Client: The target is a CopG family transcriptional regulator from Bacillota, possibly just one domain of it: MKLGVVGIIIERDRSVAEKVQTILSENADLIMGRMGIPDKDRGVYVISVIVRGTNERISALTGKLGKLENVKVKSAVTDSDD

The starting nanobody, numbered sequentially along the chain, is: QVKLEESGGGLVQAGGSLRLSCAASGSISIIYEIGWFRQAPGKEREFVADITWDSGDTYYADSVKGRFTIYRDNYKNTVYLQMNSLKPEDTAVYYCNAMRRGTLDFYWGQGTQVTVSS

Folding the sequences together gives this model.
């Protein structure tokens, strides 16, 4: 099991933001916490989620998010019990 | 917790106008942005317009820019979408949508049908 943070930057598009939130909702079992802040000056939405799950599940989440246009994803994960 | 109730949908001839209303209730202070999406039969739901709750800044999809105007009543928790120069392509169920402060999660209304006949 891994514990980590996934940072998501979404450029200026409510349709893309809606897709991101849908993907997050589909993976709610991985998500322990969510924070989102709009950066109006840069025209982006910034979302951070705290995740706990297998490498496979977390990688699938970040991969799916990263394939969306105008979305950038970075993660930092570590072993939680190893 | 935010509840969104749409009204103002109906049947209108092409070139006509309608005004949609979205009344927000509940934890109003958590609304960051509020606006409209629409979904035509067999199509994906698409963004139409929104307004930032505090600043009043507006954003529009290219397909409606210049024809639709979103605005908020300063004395009510209600957002309006004025739809002018309506086209048959604007036929859809229109959903009010709010983006929550702190998480940027979405709240959805139940939708109101807009039908534009030629």
């Amino acid at each position: 099991m891994k514990l980590g943070v996934v940072g998501i930057i979404i450029e200026r598009d409510r349709s893309v933001a809606e897709k991101v939130q849908t993907i997050l909702s589909e993976n709610a079992d991985l998500i322990m916490g969510r924070m989102g802040i709009p950066d109006k000056d840069r025209g982006v939405y910034v979302i951070s989620v705290i995740v706990r799950g297998t490498n496979e599940r977390i990688s699938a989440l970040t991969g799916k998010l990263g394939k969306l246009e105008n979305v950038k994803v970075k993660s930092a994960v570590t072993d939680s019990d190893d | 917790q935010v509840k969104l109730e749409e009204s103002g949908g109906g049947l209108v001839q092409a070139g006509g106008s309608l005004r949609l209303s979205c009344a927000a209730s509940g934890s109003i202070s958590i609304i960051y942005e509020i606006g409209w999406f629409r979904q035509a039969p067999g199509k994906e739901r698409e963004f139409v317009a929104d307004i930032t709750w505090d600043s009043g800044d507006t954003y529009y999809a290219d397909s409606v820019k210049g024809r639709f105007t979103i605005y908020r009543d300063n004395y009510k928790n209600t957002v309006y979408l004025q739809m002018n120069s309506l086209k048959p392509e604007d036929t859809a169920v229109y959903y009010c949508n709010a983006m929550r402060r702190g998480t940027l999660d979405f709240y959805w209304g139940q939708g109101t049908q807009v039908t534009v006949s030629s």

Consultant: All structures and binding effects here are computed estimates, untested by experiment.

Client: What consequence does swapping Y to M at position 32 have for binding?

Consultant: Binding is predicted to weaken. Y32, in the binder's CDR1, rests against the target's P38. Methionine still reaches that proline, but a flat ring probably suits it better than a flexible chain. The binder's D105 also stops leaning on the target's R34. The starting design remains our template, the best so far.

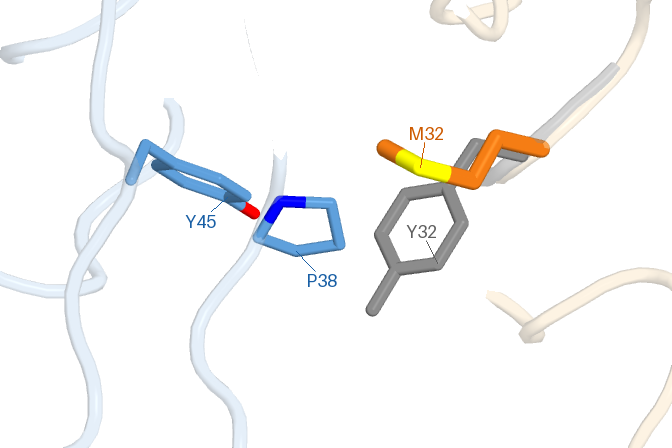
Y to M at position 32 near target P38 and Y45, with the old side chain gray, the new one orange and target residues blue. Here and below, any dashes link polar atoms that lie close in one sampled model; the text counts only contacts that most of the models share.

Client: What does D to Y at position 105 do to the strength of the complex?

Consultant: Nothing notable in the prediction, so the template stays. D105, in CDR3, forms a salt bridge with R34 on a target strand. Tyrosine gives that up and only grazes the target's Q21 and R34, which suggests the bridge is dispensable here.

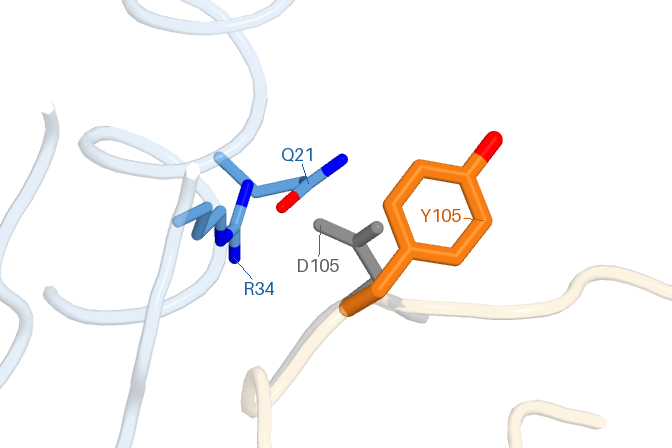
D to Y at position 105, with target Q21 and R34.

Client: Does F to K at position 106 reduce the binder's hold?

Consultant: Yes, the predicted hold is greatly reduced. F106 in CDR3 lies across A17, E18 and Q21 of the target's helix. With lysine, no reliable bound arrangement emerges. A positive charge might seem a match for E18, but this patch apparently wants a broad nonpolar face.

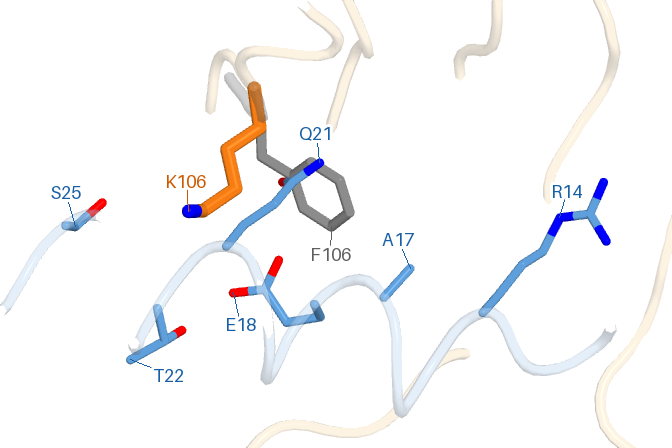
F to K at position 106, with target R14, A17, E18, Q21, T22 and S25.

Client: Is D to L at position 105 enhancing, neutral or detrimental for affinity?

Consultant: Neutral, as modeled, and it is not carried forward. Leucine cannot form the salt bridge but still lies against the target's R34, whose long side chain offers some nonpolar surface.

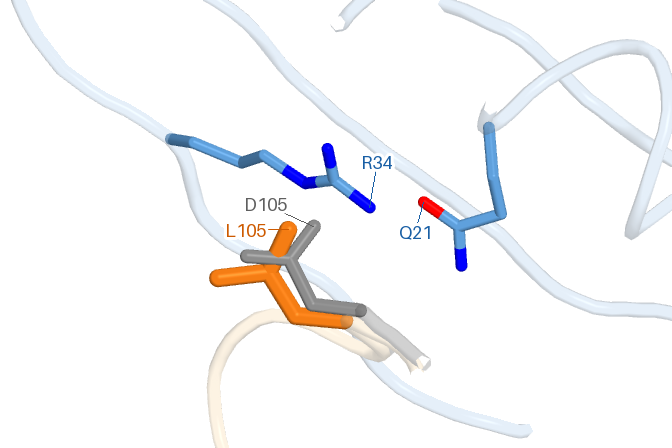
D to L at position 105, with target Q21 and R34.

Client: How does binding shift, if at all, with G to S at position 102?

Consultant: No real shift is expected, and we keep glycine. This CDR3 residue makes a backbone-to-backbone hydrogen bond with G36 on a target strand. Serine preserves it, as fits a bond that needs no side chain.

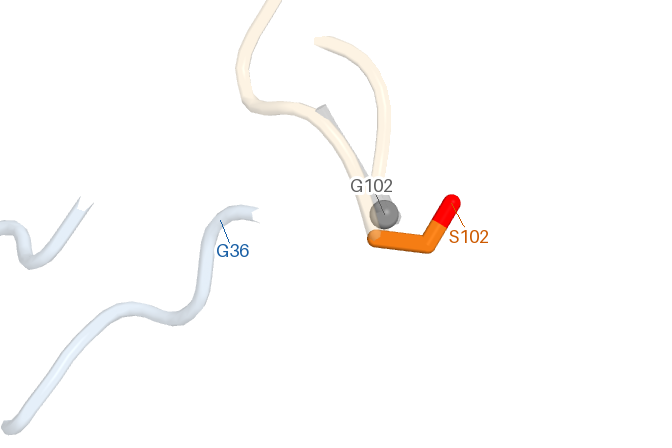
G to S at position 102, with target G36.

Client: What follows from E to Y at position 33?

Consultant: Decline, by prediction. E33 in CDR1 forms a salt bridge with the target's R14 and a hydrogen bond with its Y45. Tyrosine still touches Y45 but makes neither bond, and the binder's N97 and M99 lose R14 too. New contacts elsewhere, from binder E44 to target K19 and binder Y59 to target R14, evidently fail to compensate. An acid seems to suit this spot.

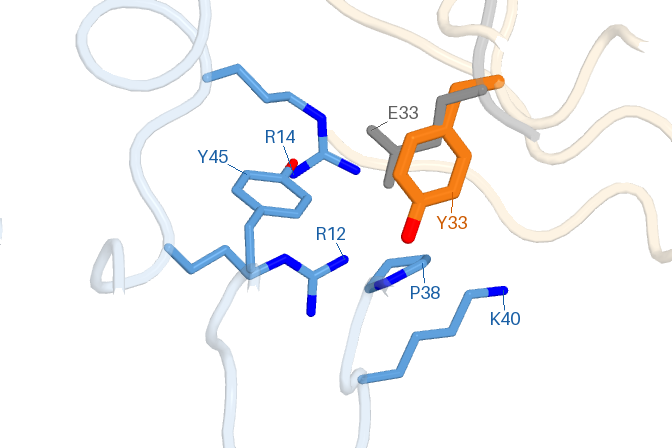
E to Y at position 33, with target R12, R14, P38, K40 and Y45.

Client: What happens to binding with L to F at position 104?

Consultant: It becomes weaker in the model. L104 in CDR3 nestles among the target's strand residues G36, I37, Y45 and I47, while its backbone hydrogen-bonds to Q21. Phenylalanine keeps all this and adds P38, but the binder's D105 no longer lies against R34. The bulkier ring may unsettle the loop, so touching more need not mean fitting better.

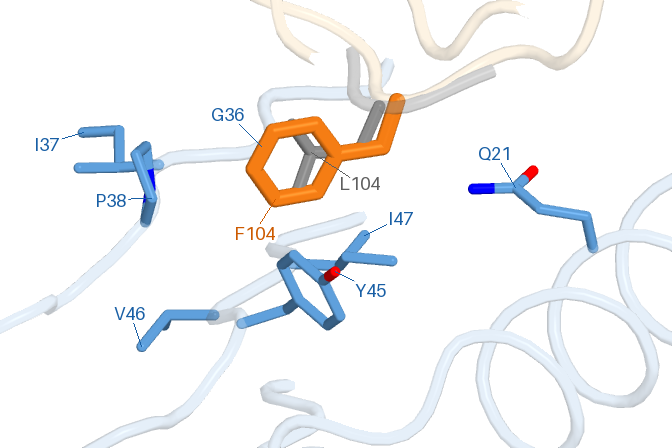
L to F at position 104, with target Q21, G36, I37, P38, Y45, V46 and I47.

Client: How does the mutant with N to Q at position 97 affect the strength of the complex?

Consultant: It is predicted to weaken it. N97, at the base of CDR3, hydrogen-bonds to the target's R14, and so does glutamine. However, the binder's E33, F37 and L104 lose close contact with target Y45, E18 and I47, respectively. Perhaps the longer side chain nudges the surfaces apart.

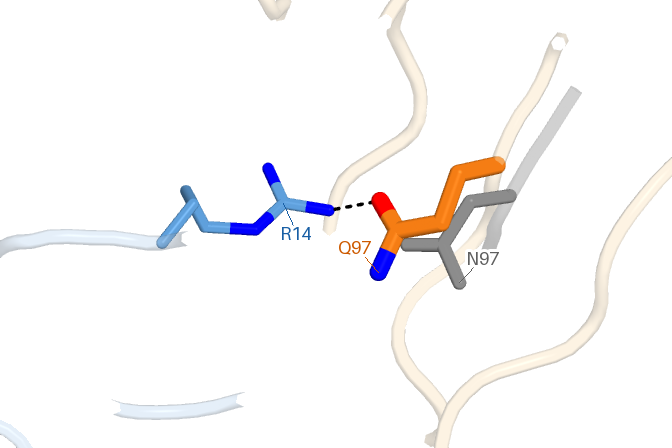
N to Q at position 97, with target R14.

Client: Does N to T at position 97 loosen the hold?

Consultant: No, the predicted hold becomes firmer, and this mutant is the new template. Threonine gives up the bond to R14 and has no lasting target contact of its own. Elsewhere, binder E44 gains a salt bridge with target K19, and binder Y59 settles against R14, while E33, M99 and L104 each lose some nonpolar contact. The same gains appeared with tyrosine at 33, so they cannot be the whole explanation. A compact residue here may simply let the binder seat better.

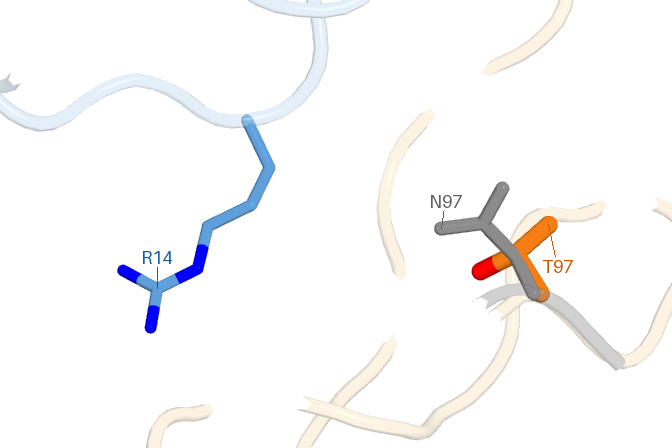
N to T at position 97, with target R14.

Client: How would you classify L to G at position 104?

Consultant: Strongly detrimental, according to the prediction. In this template, leucine covers the target's G36, I37, P38 and Y45. Glycine removes that nonpolar side chain and makes the loop more flexible, and the model finds no convincing way to dock the binder.

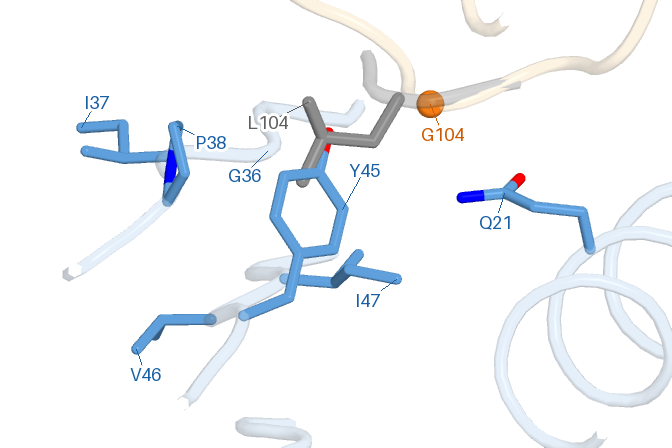
L to G at position 104, with target Q21, G36, I37, P38, Y45, V46 and I47.

Client: Does binding shift with Y to A at position 32?

Consultant: The estimate shifts downward. Alanine is too short to stay in touch with the target's P38. Together with the methionine result, this points to a preference for the aromatic ring.

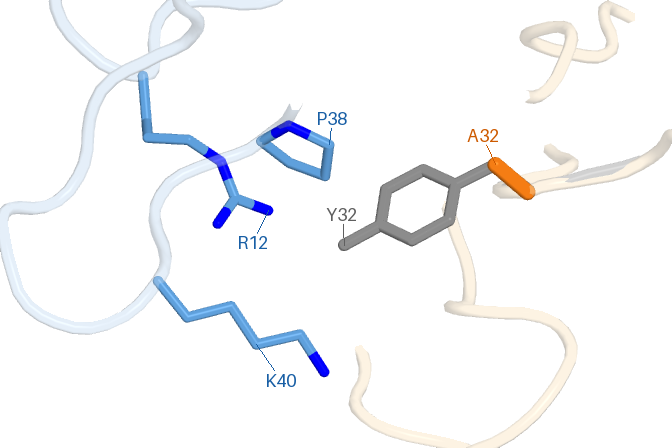
Y to A at position 32, with target R12, P38 and K40.

Client: How would you sum up L to T at position 104?

Consultant: A steep predicted decline, with no trustworthy bound structure. Threonine is shorter and more polar than leucine, and probably cannot cover the largely nonpolar patch around the target's I37 and Y45.

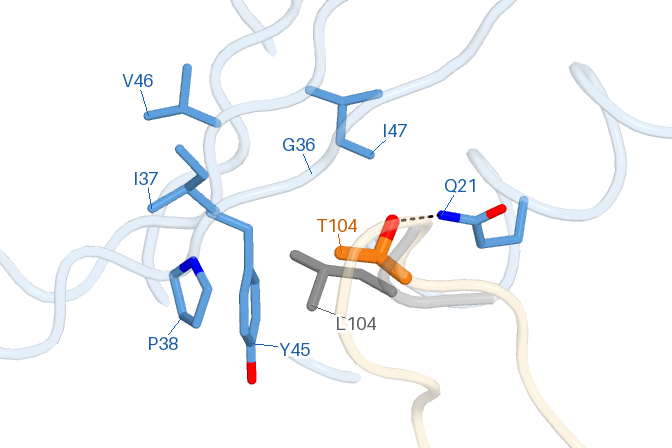
L to T at position 104, with target Q21, G36, I37, P38, Y45, V46 and I47.

Client: What is the consequence of T to L at position 103?

Consultant: Weaker binding is expected. T103 in CDR3 sits against the target's R34, and its backbone hydrogen-bonds to Q21. Leucine retains both contacts, but the binder's D105 loses its salt bridge to R34. Since that bridge seemed dispensable earlier, the contacts do not fully explain the drop.

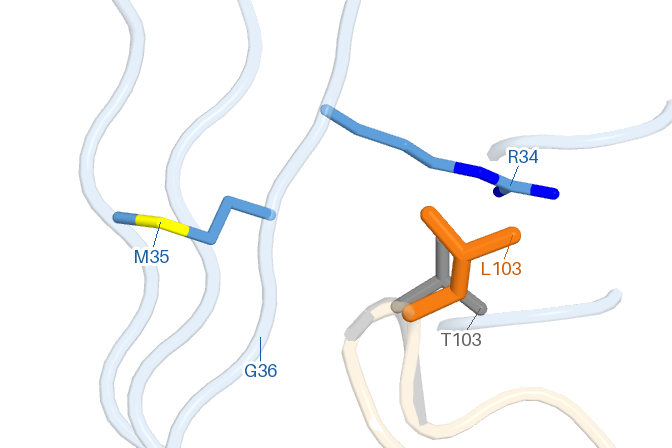
T to L at position 103, with target R34, M35 and G36.

Client: What does F to L at position 106 do to the complex?

Consultant: It weakens the modeled binding. Leucine still meets the target's E18 and Q21 but no longer reaches A17, and the binder's T103 loses its backbone bond to Q21. Being nonpolar is apparently not enough.

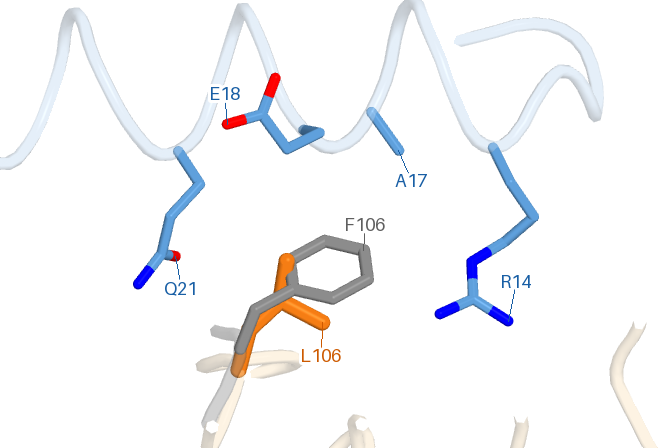
F to L at position 106, with target R14, A17, E18 and Q21.

Client: Does F to I at position 106 lessen the hold?

Consultant: Yes, the computed hold is reduced. Isoleucine likewise misses the target's A17 and costs the T103 bond to Q21. Binder Y59 also leaves target R14, though L104 regains I47. Every swap here suggests that the helix favors the breadth of the ring.

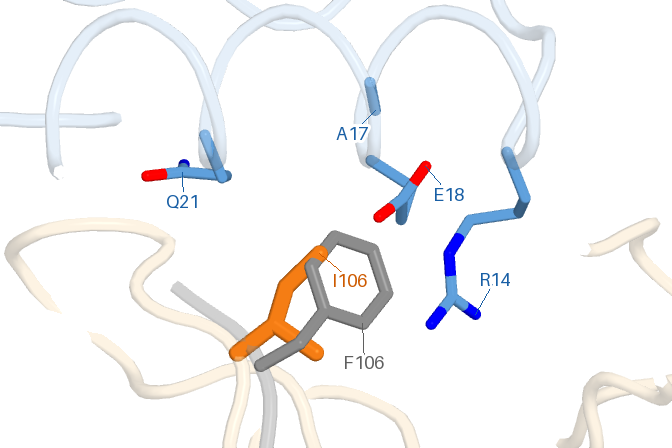
F to I at position 106, with target R14, A17, E18 and Q21.

Client: Which class does D to E at position 105 fall into?

Consultant: Enhancing, by prediction, and it becomes the template, with T97 retained. In the outgoing template, aspartate forms a salt bridge with the target's R34 but leans on Q21. Glutamate keeps the bridge and lies along R34 itself. Uncharged residues were tolerated in the starting design, so the gain may come from combining charge with longer reach.

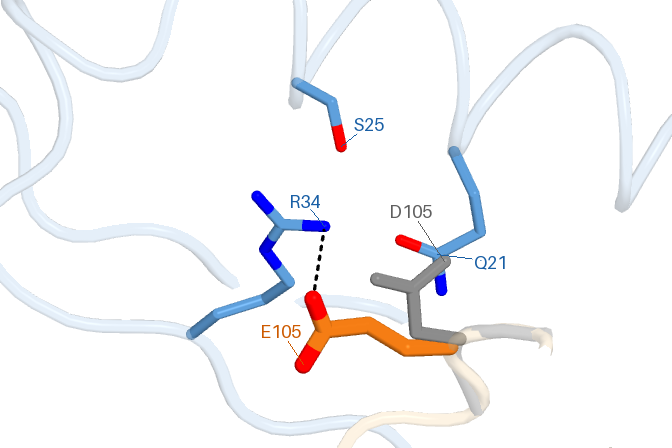
D to E at position 105, with target Q21, S25 and R34.

Client: On this template, which way does binding go with L to G at position 104?

Consultant: Sharply downward in the prediction. This time a bound structure forms and the backbone bond to Q21 survives, but the contacts with the target's G36, I37 and Y45 vanish. Binder F37 and F106 also lose target R14 and A17, respectively, and a new hydrogen bond from binder T52 to target K40 does not rescue it. The leucine side chain itself appears to be the anchor.

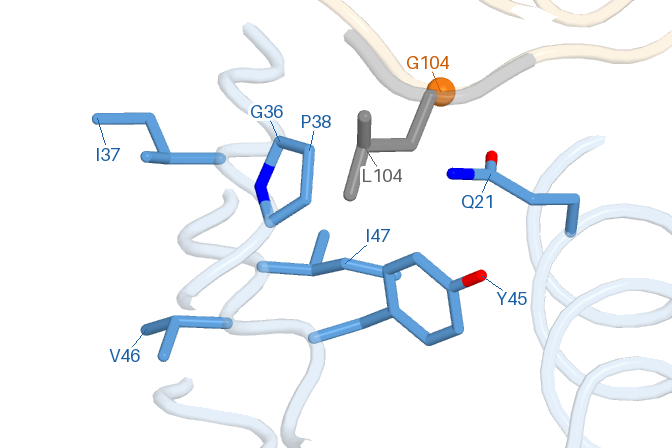
L to G at position 104, with target Q21, G36, I37, P38, Y45, V46 and I47.

Client: Briefly, what is the effect of Y to E at position 59?

Consultant: Essentially none is predicted, so the template stands. Y59 in CDR2 rests on the target's R14. Glutamate keeps that contact and adds a salt bridge, while binder T52 picks up K40. R14 already pairs with the binder's E33 and D50, so another acid may have little to offer.

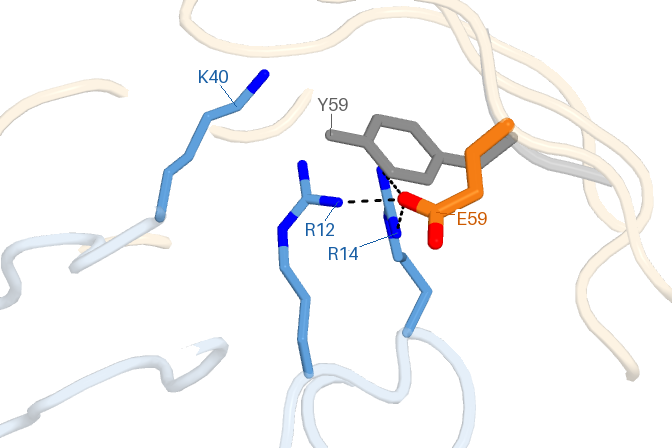
Y to E at position 59, with target R12, R14 and K40.

Client: Which design comes out best overall?

Consultant: The one with N to T at position 97 and D to E at position 105. It is predicted to bind far better than the start, with a confidently modeled interface: QVKLEESGGGLVQAGGSLRLSCAASGSISIIYEIGWFRQAPGKEREFVADITWDSGDTYYADSVKGRFTIYRDNYKNTVYLQMNSLKPEDTAVYYCTAMRRGTLEFYWGQGTQVTVSS

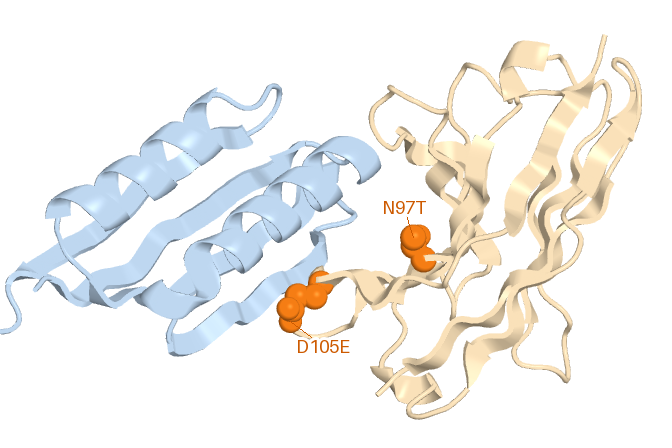
The whole final complex, with the target pale blue, the binder pale orange and the side chains that differ from the start as orange spheres.

Client: So what does this target want from a binder?

Consultant: The predictions favor two nonpolar anchors in CDR3: leucine at 104 against the target's strands, and phenylalanine at 106 across its helix. They favor tyrosine at 32 against target P38, and glutamate at 33, which in the best design pairs with target R12 and R14 and hydrogen-bonds to Y45. Threonine is preferred at 97 and 103, and glutamate at 105 beside target R34. Position 102 works through its backbone, and 59 accepts tyrosine or glutamate.

Binder E44, R45, D50 and D57 pair with target K19, E18, R14 and K40, respectively, while framework F37, F47 and W108 line the helix, though no swap probes these positions.

The predictions argue most strongly against glycine or threonine at 104 and lysine at 106. They also disfavor a bulkier ring at 104, giving up the rings at 32 and 106, losing the acid at 33, and longer side chains at 97 and 103.